# Side-chain replacements in a nanobody against a Bacillaceae CC/Se motif protein

Target, a CC/Se motif family (seleno)protein from Bacillaceae: MLVNVNSETRQWIRKNGGAVTLSPFQPFGRSSRSLIDVELSFEKPVEAEGYHLIEVKDIQVYVHPSLEVKKAAAIKINGYGPFRHLSVSGFKRFKKKSVI

Starting nanobody: QVQLVETGGGLVQPGGSLRLSCTASGFISSFNSATWYRQAPGKQRELVAVIYGTSGDTNYTDSVRGRFTISRDNTKNMVYLQMNSLKPEDTAVYYCNVGSSKSWGQGTQVTVSS

Folding the sequences together gives this model.
Amino acid sequence: MLVNVNSETRQWIRKNGGAVTLSPFQPFGRSSRSLIDVELSFEKPVEAEGYHLIEVKDIQVYVHPSLEVKKAAAIKINGYGPFRHLSVSGFKRFKKKSVI
Amino acid sequence: QVQLVETGGGLVQPGGSLRLSCTASGFISSFNSATWYRQAPGKQRELVAVIYGTSGDTNYTDSVRGRFTISRDNTKNMVYLQMNSLKPEDTAVYYCNVGSSKSWGQGTQVTVSS
């Protein structure tokens, strides 16, 4: 799995503990409109052994195994000024219309 | 810590409309998905709507689909819930949330009275 994190973004992650965790976010769960989004946290996962660990230079990226990458994932800074935040791209989103 | 402030609630007649607002402030490491929940007296808090952070797609619980619209303004860290065709069963305290935050605001009361 390839995860692209540019220098500026790695600096931000270092400032916040040197690790990021990418987890699935599905508030509606098994509803007919299931969409899997990606949530980012600066905390290491409690059950880290169940996560894929990817070292990107001097930072660690933990990726939940349910997240599937299209070609490559990216973490980057979006927004401006006090509204700057990290965003994630490159993961497949699953829509379940029925139990399959 | 994320701090959440909900506003825009009030007393309306059935069929009426309200627009709820949510301001998220504090330490936000990423602008993730935003959600609205509601809690009626004596009931558990239930999920109402989500707007997903990576796609901007939305989803709703069945009882509000077609009547409620979630939206956001990322330039102000604002999340909205437009509530149309309100019914007495929509009476509840409404709460927003960002990502999987365990912090909750005080909520905003919506009362639909016939």

The site mixes exposed hydrophobic side chains with charged ones. The binder's CDR1 lies against target Leu40, Phe42 and His85 and pairs with the backbone of Leu86. CDR2 covers target Pro27, Phe28 and Leu35 and makes polar contacts with Asp37 and Arg93, while CDR3 reaches Glu39. Residues are numbered sequentially along each chain, not by an antibody scheme.

All structures and binding changes here are computed predictions, not measurements.

## Round 1: Y52R+S100T

By the model's reckoning, Y52R+S100T binds more weakly than the starting design, which stays in place. Binder Tyr52 originally rests on target Pro27, Leu35 and Asp37, and binder Ser100 hydrogen-bonds to target Glu39. The variant cannot be placed reliably. Arginine may suit this partly hydrophobic patch poorly, but the two replacements are not separated.

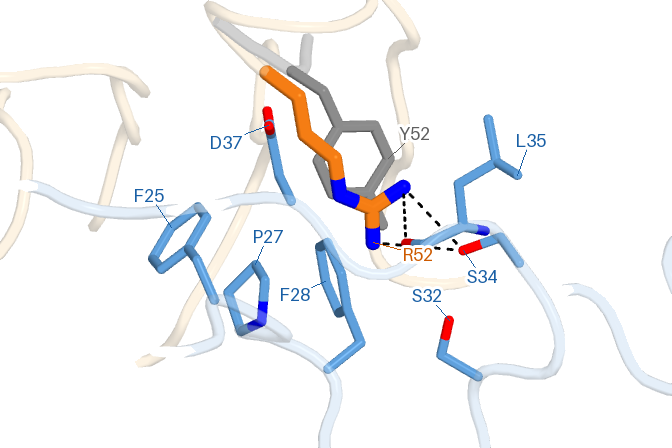
Y52R near target Pro27, Leu35 and Asp37, with the old side chain gray, the new one orange and target residues blue. These views use one predicted model apiece and draw its polar contacts as dashes; the text counts only contacts that most of the models share.

## Round 2: S100I

Predicted binding after S100I is essentially unchanged, and the starting design is kept. Isoleucine still touches target Glu39 but loses the hydrogen bonds that binder Ser100 makes to it. Those bonds may be worth little, or the larger side chain may compensate.

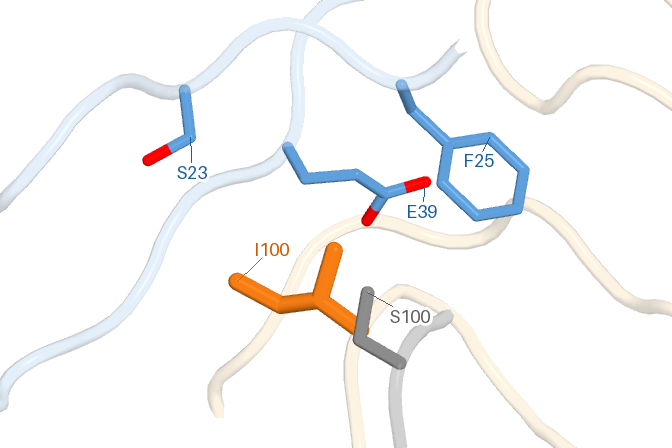
S100I beside target Ser23, Phe25 and Glu39.

## Round 3: F31L+N59D

With F31L+N59D, modelled engagement of the target likely intensifies, making this the best design so far. Binder Leu31 lies against target His85 as phenylalanine does, and binder Asp59 keeps asparagine's contact with target Phe28. Binder Thr54 loses some packing against target Asp37. These contacts do not explain the gain.

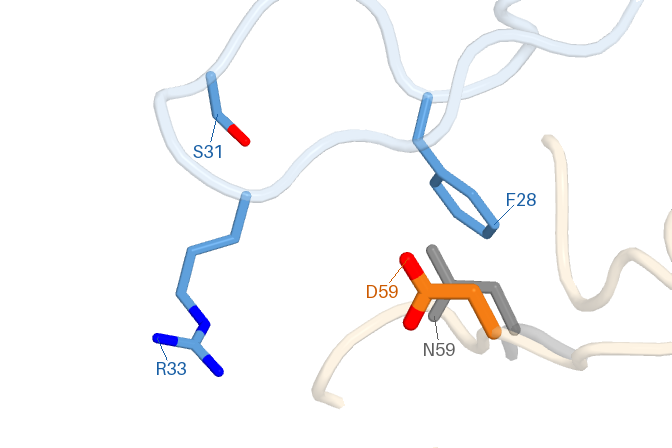
N59D near target Phe28, Ser31 and Arg33.

## Round 4: S29Q+S55A

S29Q+S55A probably improves binding in the model, and both replacements are carried forward. Binder Gln29 keeps serine's contact with target Phe42 and its backbone bond to Leu86, and adds a hydrogen bond to Asn16. Binder Ala55 only grazes target Arg93, where serine sits closer. The longer reach of the amide is a plausible cause, though it is not tested alone.

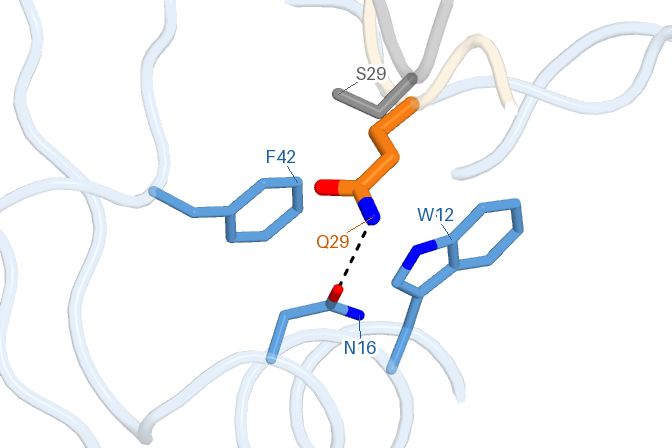
S29Q among target Trp12, Asn16 and Phe42.

## Round 5: Q29F+N32I

The predicted interface after Q29F+N32I is less stable, so the pair is dropped. Binder Gln29 had tied CDR1 to target Asn16, Phe42 and Leu86, while binder Asn32 had touched target Glu39 and bonded to the Leu40 backbone. Neither new residue holds a lasting contact. Hydrophobic side chains cannot replace amide hydrogen bonds, which may be what positions this loop.

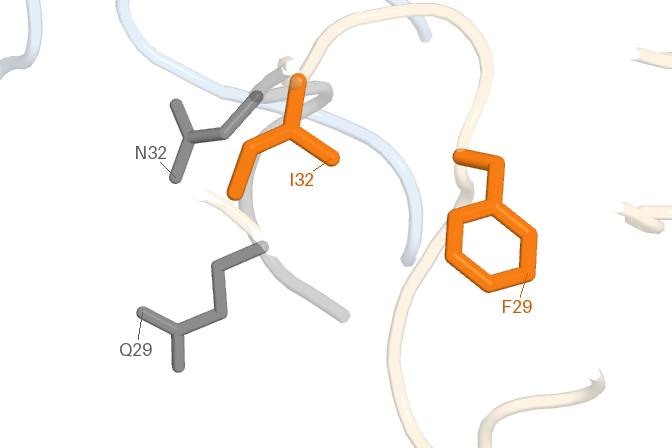
Q29F+N32I, with the previous binder laid onto the new pose.

## Round 6: S30V

Computed engagement of the target intensifies with S30V, which joins the best design so far. Binder Ser30 touches target Leu40 and Leu86 and bonds to the Leu40 backbone. Valine gives up that bond and settles against Leu40 and Phe42, a nonpolar surface that seems to suit it better. Other gains may contribute: binder Gln29 now contacts and hydrogen-bonds to target Trp12, and the backbone of binder Thr54 bonds to target Asp37.

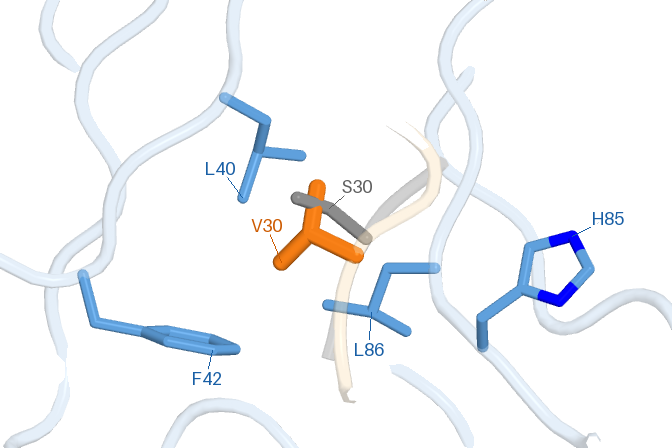
S30V with target Leu40, Phe42, His85 and Leu86.

## Round 7: V30R+N32L

By the model's reckoning, V30R+N32L is a far weaker binder than the best design so far and is discarded. Binder Arg30 lies on target His85, away from valine's Leu40 and Phe42 patch. Binder Leu32 loses asparagine's hold on target Glu39 and the Leu40 backbone. Backbone bonds from binder Leu31 to target Leu86 and from binder Thr54 to target Asp37 also disappear, suggesting a disturbance that spreads beyond CDR1.

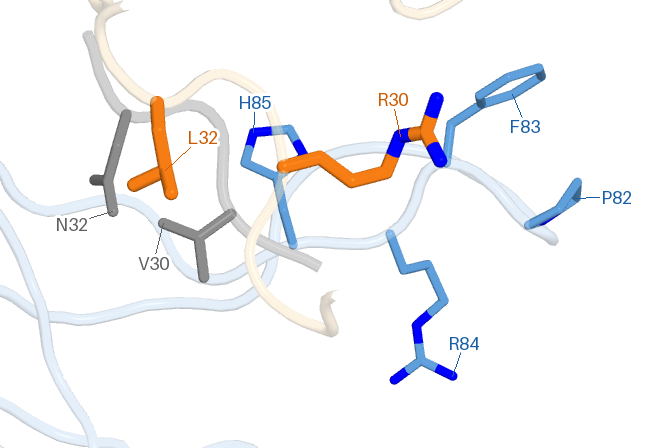
V30R+N32L near target Pro82, Phe83, Arg84 and His85, with the previous binder laid onto the new pose.

## Round 8: V30F

Predicted binding after V30F is about the same, so binder Val30 stays. The ring keeps target Leu40 and Phe42 and also reaches Ser41 and Leu86, but binder Leu31 loses its backbone bond to target Leu86. The extra packing and the lost bond may cancel out.

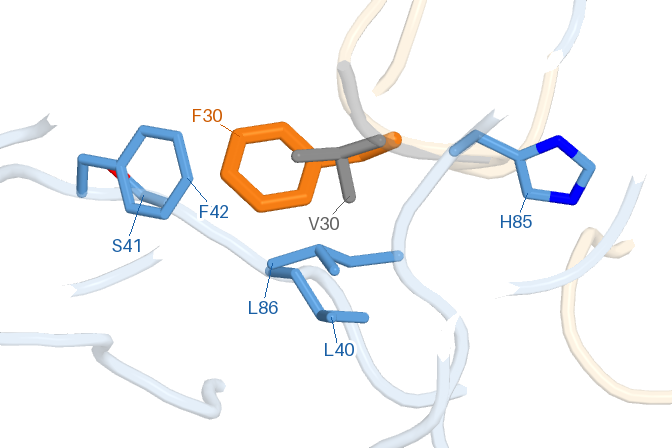
V30F against target Leu40, Ser41, Phe42 and Leu86.

## Round 9: Y52F+T54S

With Y52F+T54S, modelled engagement likely fades, and neither replacement is kept. Binder Phe52 covers target Pro27, Leu35 and Asp37 just as tyrosine does. Binder Ser54, however, loses threonine's hydrogen bonds to target Asp37 and finds no stable partner. Threonine's methyl group may help orient the loop, although the missing tyrosine hydroxyl could also matter.

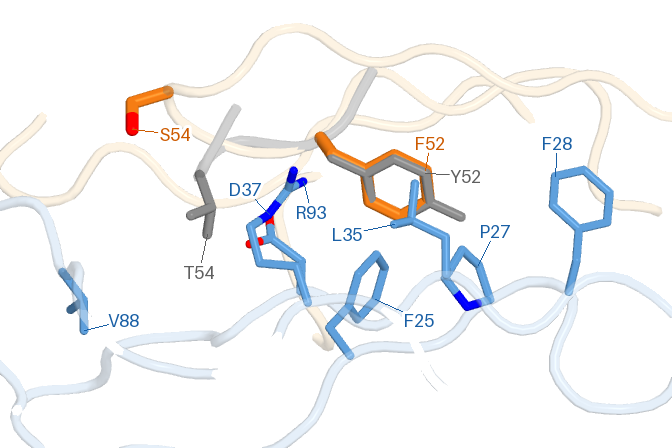
Y52F+T54S near target Pro27, Leu35, Asp37 and Val88.

## Round 10: Y52W+T54R

Y52W+T54R is predicted to impair binding severely and is set aside. Binder Tyr52 and Thr54 both meet target Asp37, the first by packing and the second by hydrogen bonds. Arginine might seem a natural partner for that acid, but the variant has no dependable pose to inspect. Two enlarged side chains may crowd the same spot.

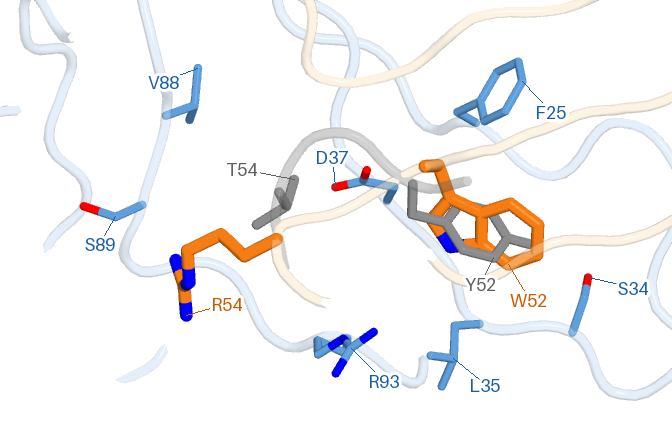
Y52W+T54R with target Phe25, Leu35, Asp37 and Arg93.

## Round 11: Q29S+Y52F

The modelled interface after Q29S+Y52F is plausibly less stable, and the best design so far stands. Binder Ser29 still touches target Trp12 and Phe42 and pairs with the Leu86 backbone, but glutamine's hydrogen bonds to Trp12 and Asn16 are gone. Binder Phe52 retains tyrosine's contacts. The visible loss points toward position 29 without clearing Y52F.

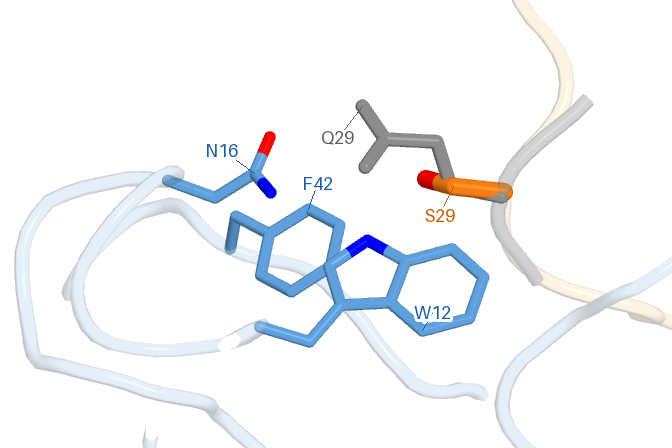
Q29S beside target Trp12, Asn16 and Phe42.

## Round 12: V30F+D57N

Computed engagement wanes sharply with V30F+D57N, and the pair is dropped. Beforehand, binder Val30 sits on target Leu40 and Phe42, and binder Asp57 forms a salt bridge with target Arg93. The variant's placement is too uncertain to assign contacts. Since V30F alone is neutral, suspicion falls on D57N, which keeps roughly the same shape but removes the negative charge.

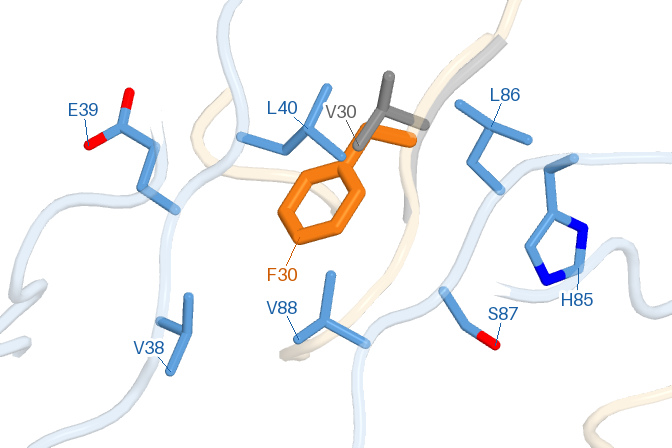
V30F near target Val38, Leu40, His85 and Leu86.

## Round 13: D57S+D59Y

By the model's reckoning, D57S+D59Y binds far more weakly and is not carried forward. In the best design so far, binder Asp57 pairs with target Arg93, while binder Asp59 touches target Phe28 and forms a salt bridge with Arg33. The variant removes both acids and finds no convincing pose. Lost charge pairing is a likely cause, though each position's share is unknown.

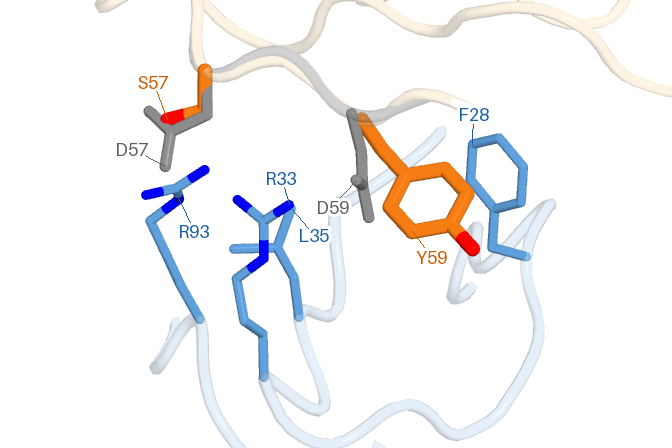
D57S+D59Y laid onto the earlier design's pose, with target Phe28, Arg33, Leu35 and Arg93.

## Round 14: T54Q+A55Y

Predicted binding after T54Q+A55Y is improved, and this becomes the best design so far. Binder Gln54 preserves threonine's hydrogen bonds to target Asp37, extends over Val38, Ser89 and Phe91, and bonds to the backbone of Gly90 and Phe91. Binder Tyr55 keeps alanine's contact with target Arg93, adding Ser89 and a bond to the Gly90 backbone. Binder Tyr52 also gains target Phe25. Together, the longer polar side chains appear to recruit new surface while keeping the existing anchor.

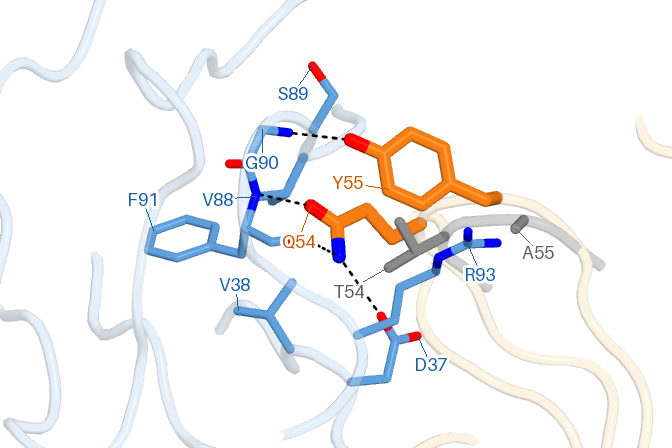
T54Q+A55Y among target Asp37, Ser89, Gly90, Phe91 and Arg93.

## Round 15: Y52F+D57R

With Y52F+D57R, modelled engagement fades steeply, so both are discarded. Binder Phe52 again matches tyrosine's contacts. Binder Arg57 still touches target Leu35 but loses aspartate's packing and salt bridge with Arg93. Binder Gln54 also loses a hydrogen bond to target Asp37 and its packing against Val38 and Ser89. Repulsion between the two arginines plausibly unsettles CDR2, and Y52F may add to the cost.

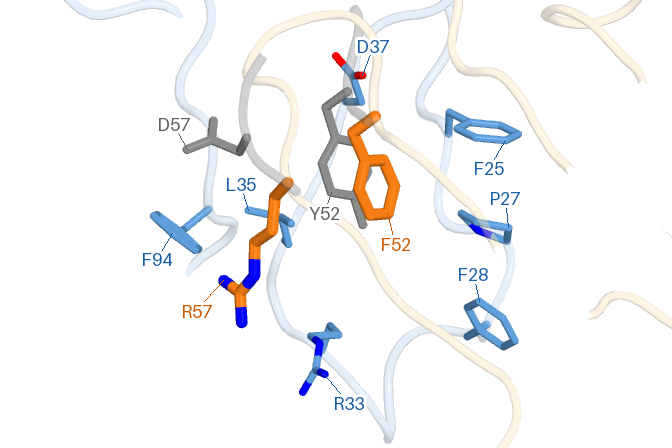
Y52F+D57R near target Phe25, Pro27, Arg33, Leu35 and Asp37.

## Round 16: Q54L+Y55W

Q54L+Y55W probably impairs binding in the model and is not kept. Binder Leu54 retains the backbone bond to target Asp37 and touches Val38 and Val88, but cannot make glutamine's side-chain bonds. Binder Trp55 leaves target Ser89 and Gly90 for Leu35, Asp37, Lys92 and the Ile36 backbone, while staying on Arg93. Binder Leu31 loses its bond to target Leu86, and binder Tyr52 loses target Phe25. The new contacts apparently do not repay these losses.

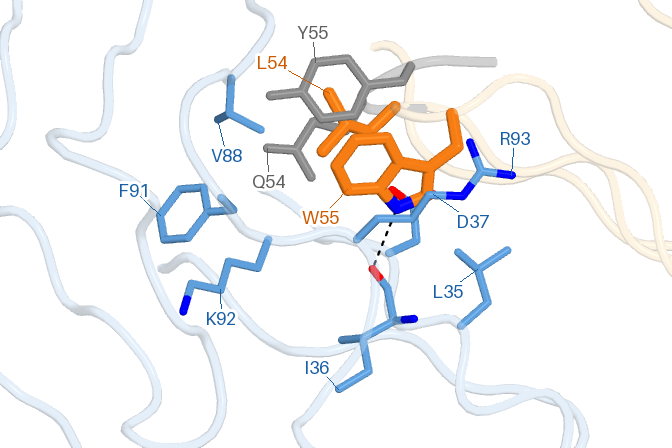
Q54L+Y55W with target Leu35, Ile36, Asp37, Val88 and Arg93.

## The resulting design

The best design overall comes from round 14: QVQLVETGGGLVQPGGSLRLSCTASGFIQVLNSATWYRQAPGKQRELVAVIYGQYGDTDYTDSVRGRFTISRDNTKNMVYLQMNSLKPEDTAVYYCNVGSSKSWGQGTQVTVSS

It carries S29Q+S30V+F31L+T54Q+S55Y+N59D relative to the start. It is predicted to bind far better, with a confidently modelled interface.

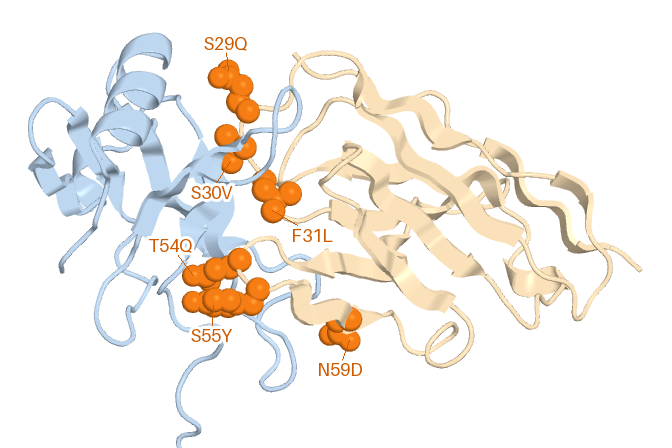
The whole final complex, with the target pale blue, the binder pale orange and side chains that differ from the start as orange spheres.

## What this target wants from a binder

The predictions favor an interface carried by CDR1 and CDR2. In CDR1, they favor glutamine at 29, long enough to bond with target Trp12 and Asn16, and a hydrophobic residue at 30 against target Leu40 and Phe42. Valine is sufficient there, and phenylalanine adds no benefit. Binder Leu31 and Asn32 hold the target's backbone at Leu86 and Leu40, respectively.

In CDR2, the favored design has tyrosine at 52 over target Pro27 and Leu35, with the hydrogen-bonding pair Gln54 and Tyr55 spanning target Asp37 and the Gly90 loop. An acid at binder position 57, facing target Arg93, looks especially important, since every variant without it fares far worse. Binder Asp59 is retained against target Phe28, though its own contribution is unresolved. Position 100 in CDR3 tolerates isoleucine.

The predictions argue against neutralizing or reversing the charge at binder position 57. They also disfavor variants that exchange the amides at 29, 32 or 54 for hydrophobic groups, put arginine at 30 or 54, or replace Tyr52, although these cautions rest on paired replacements.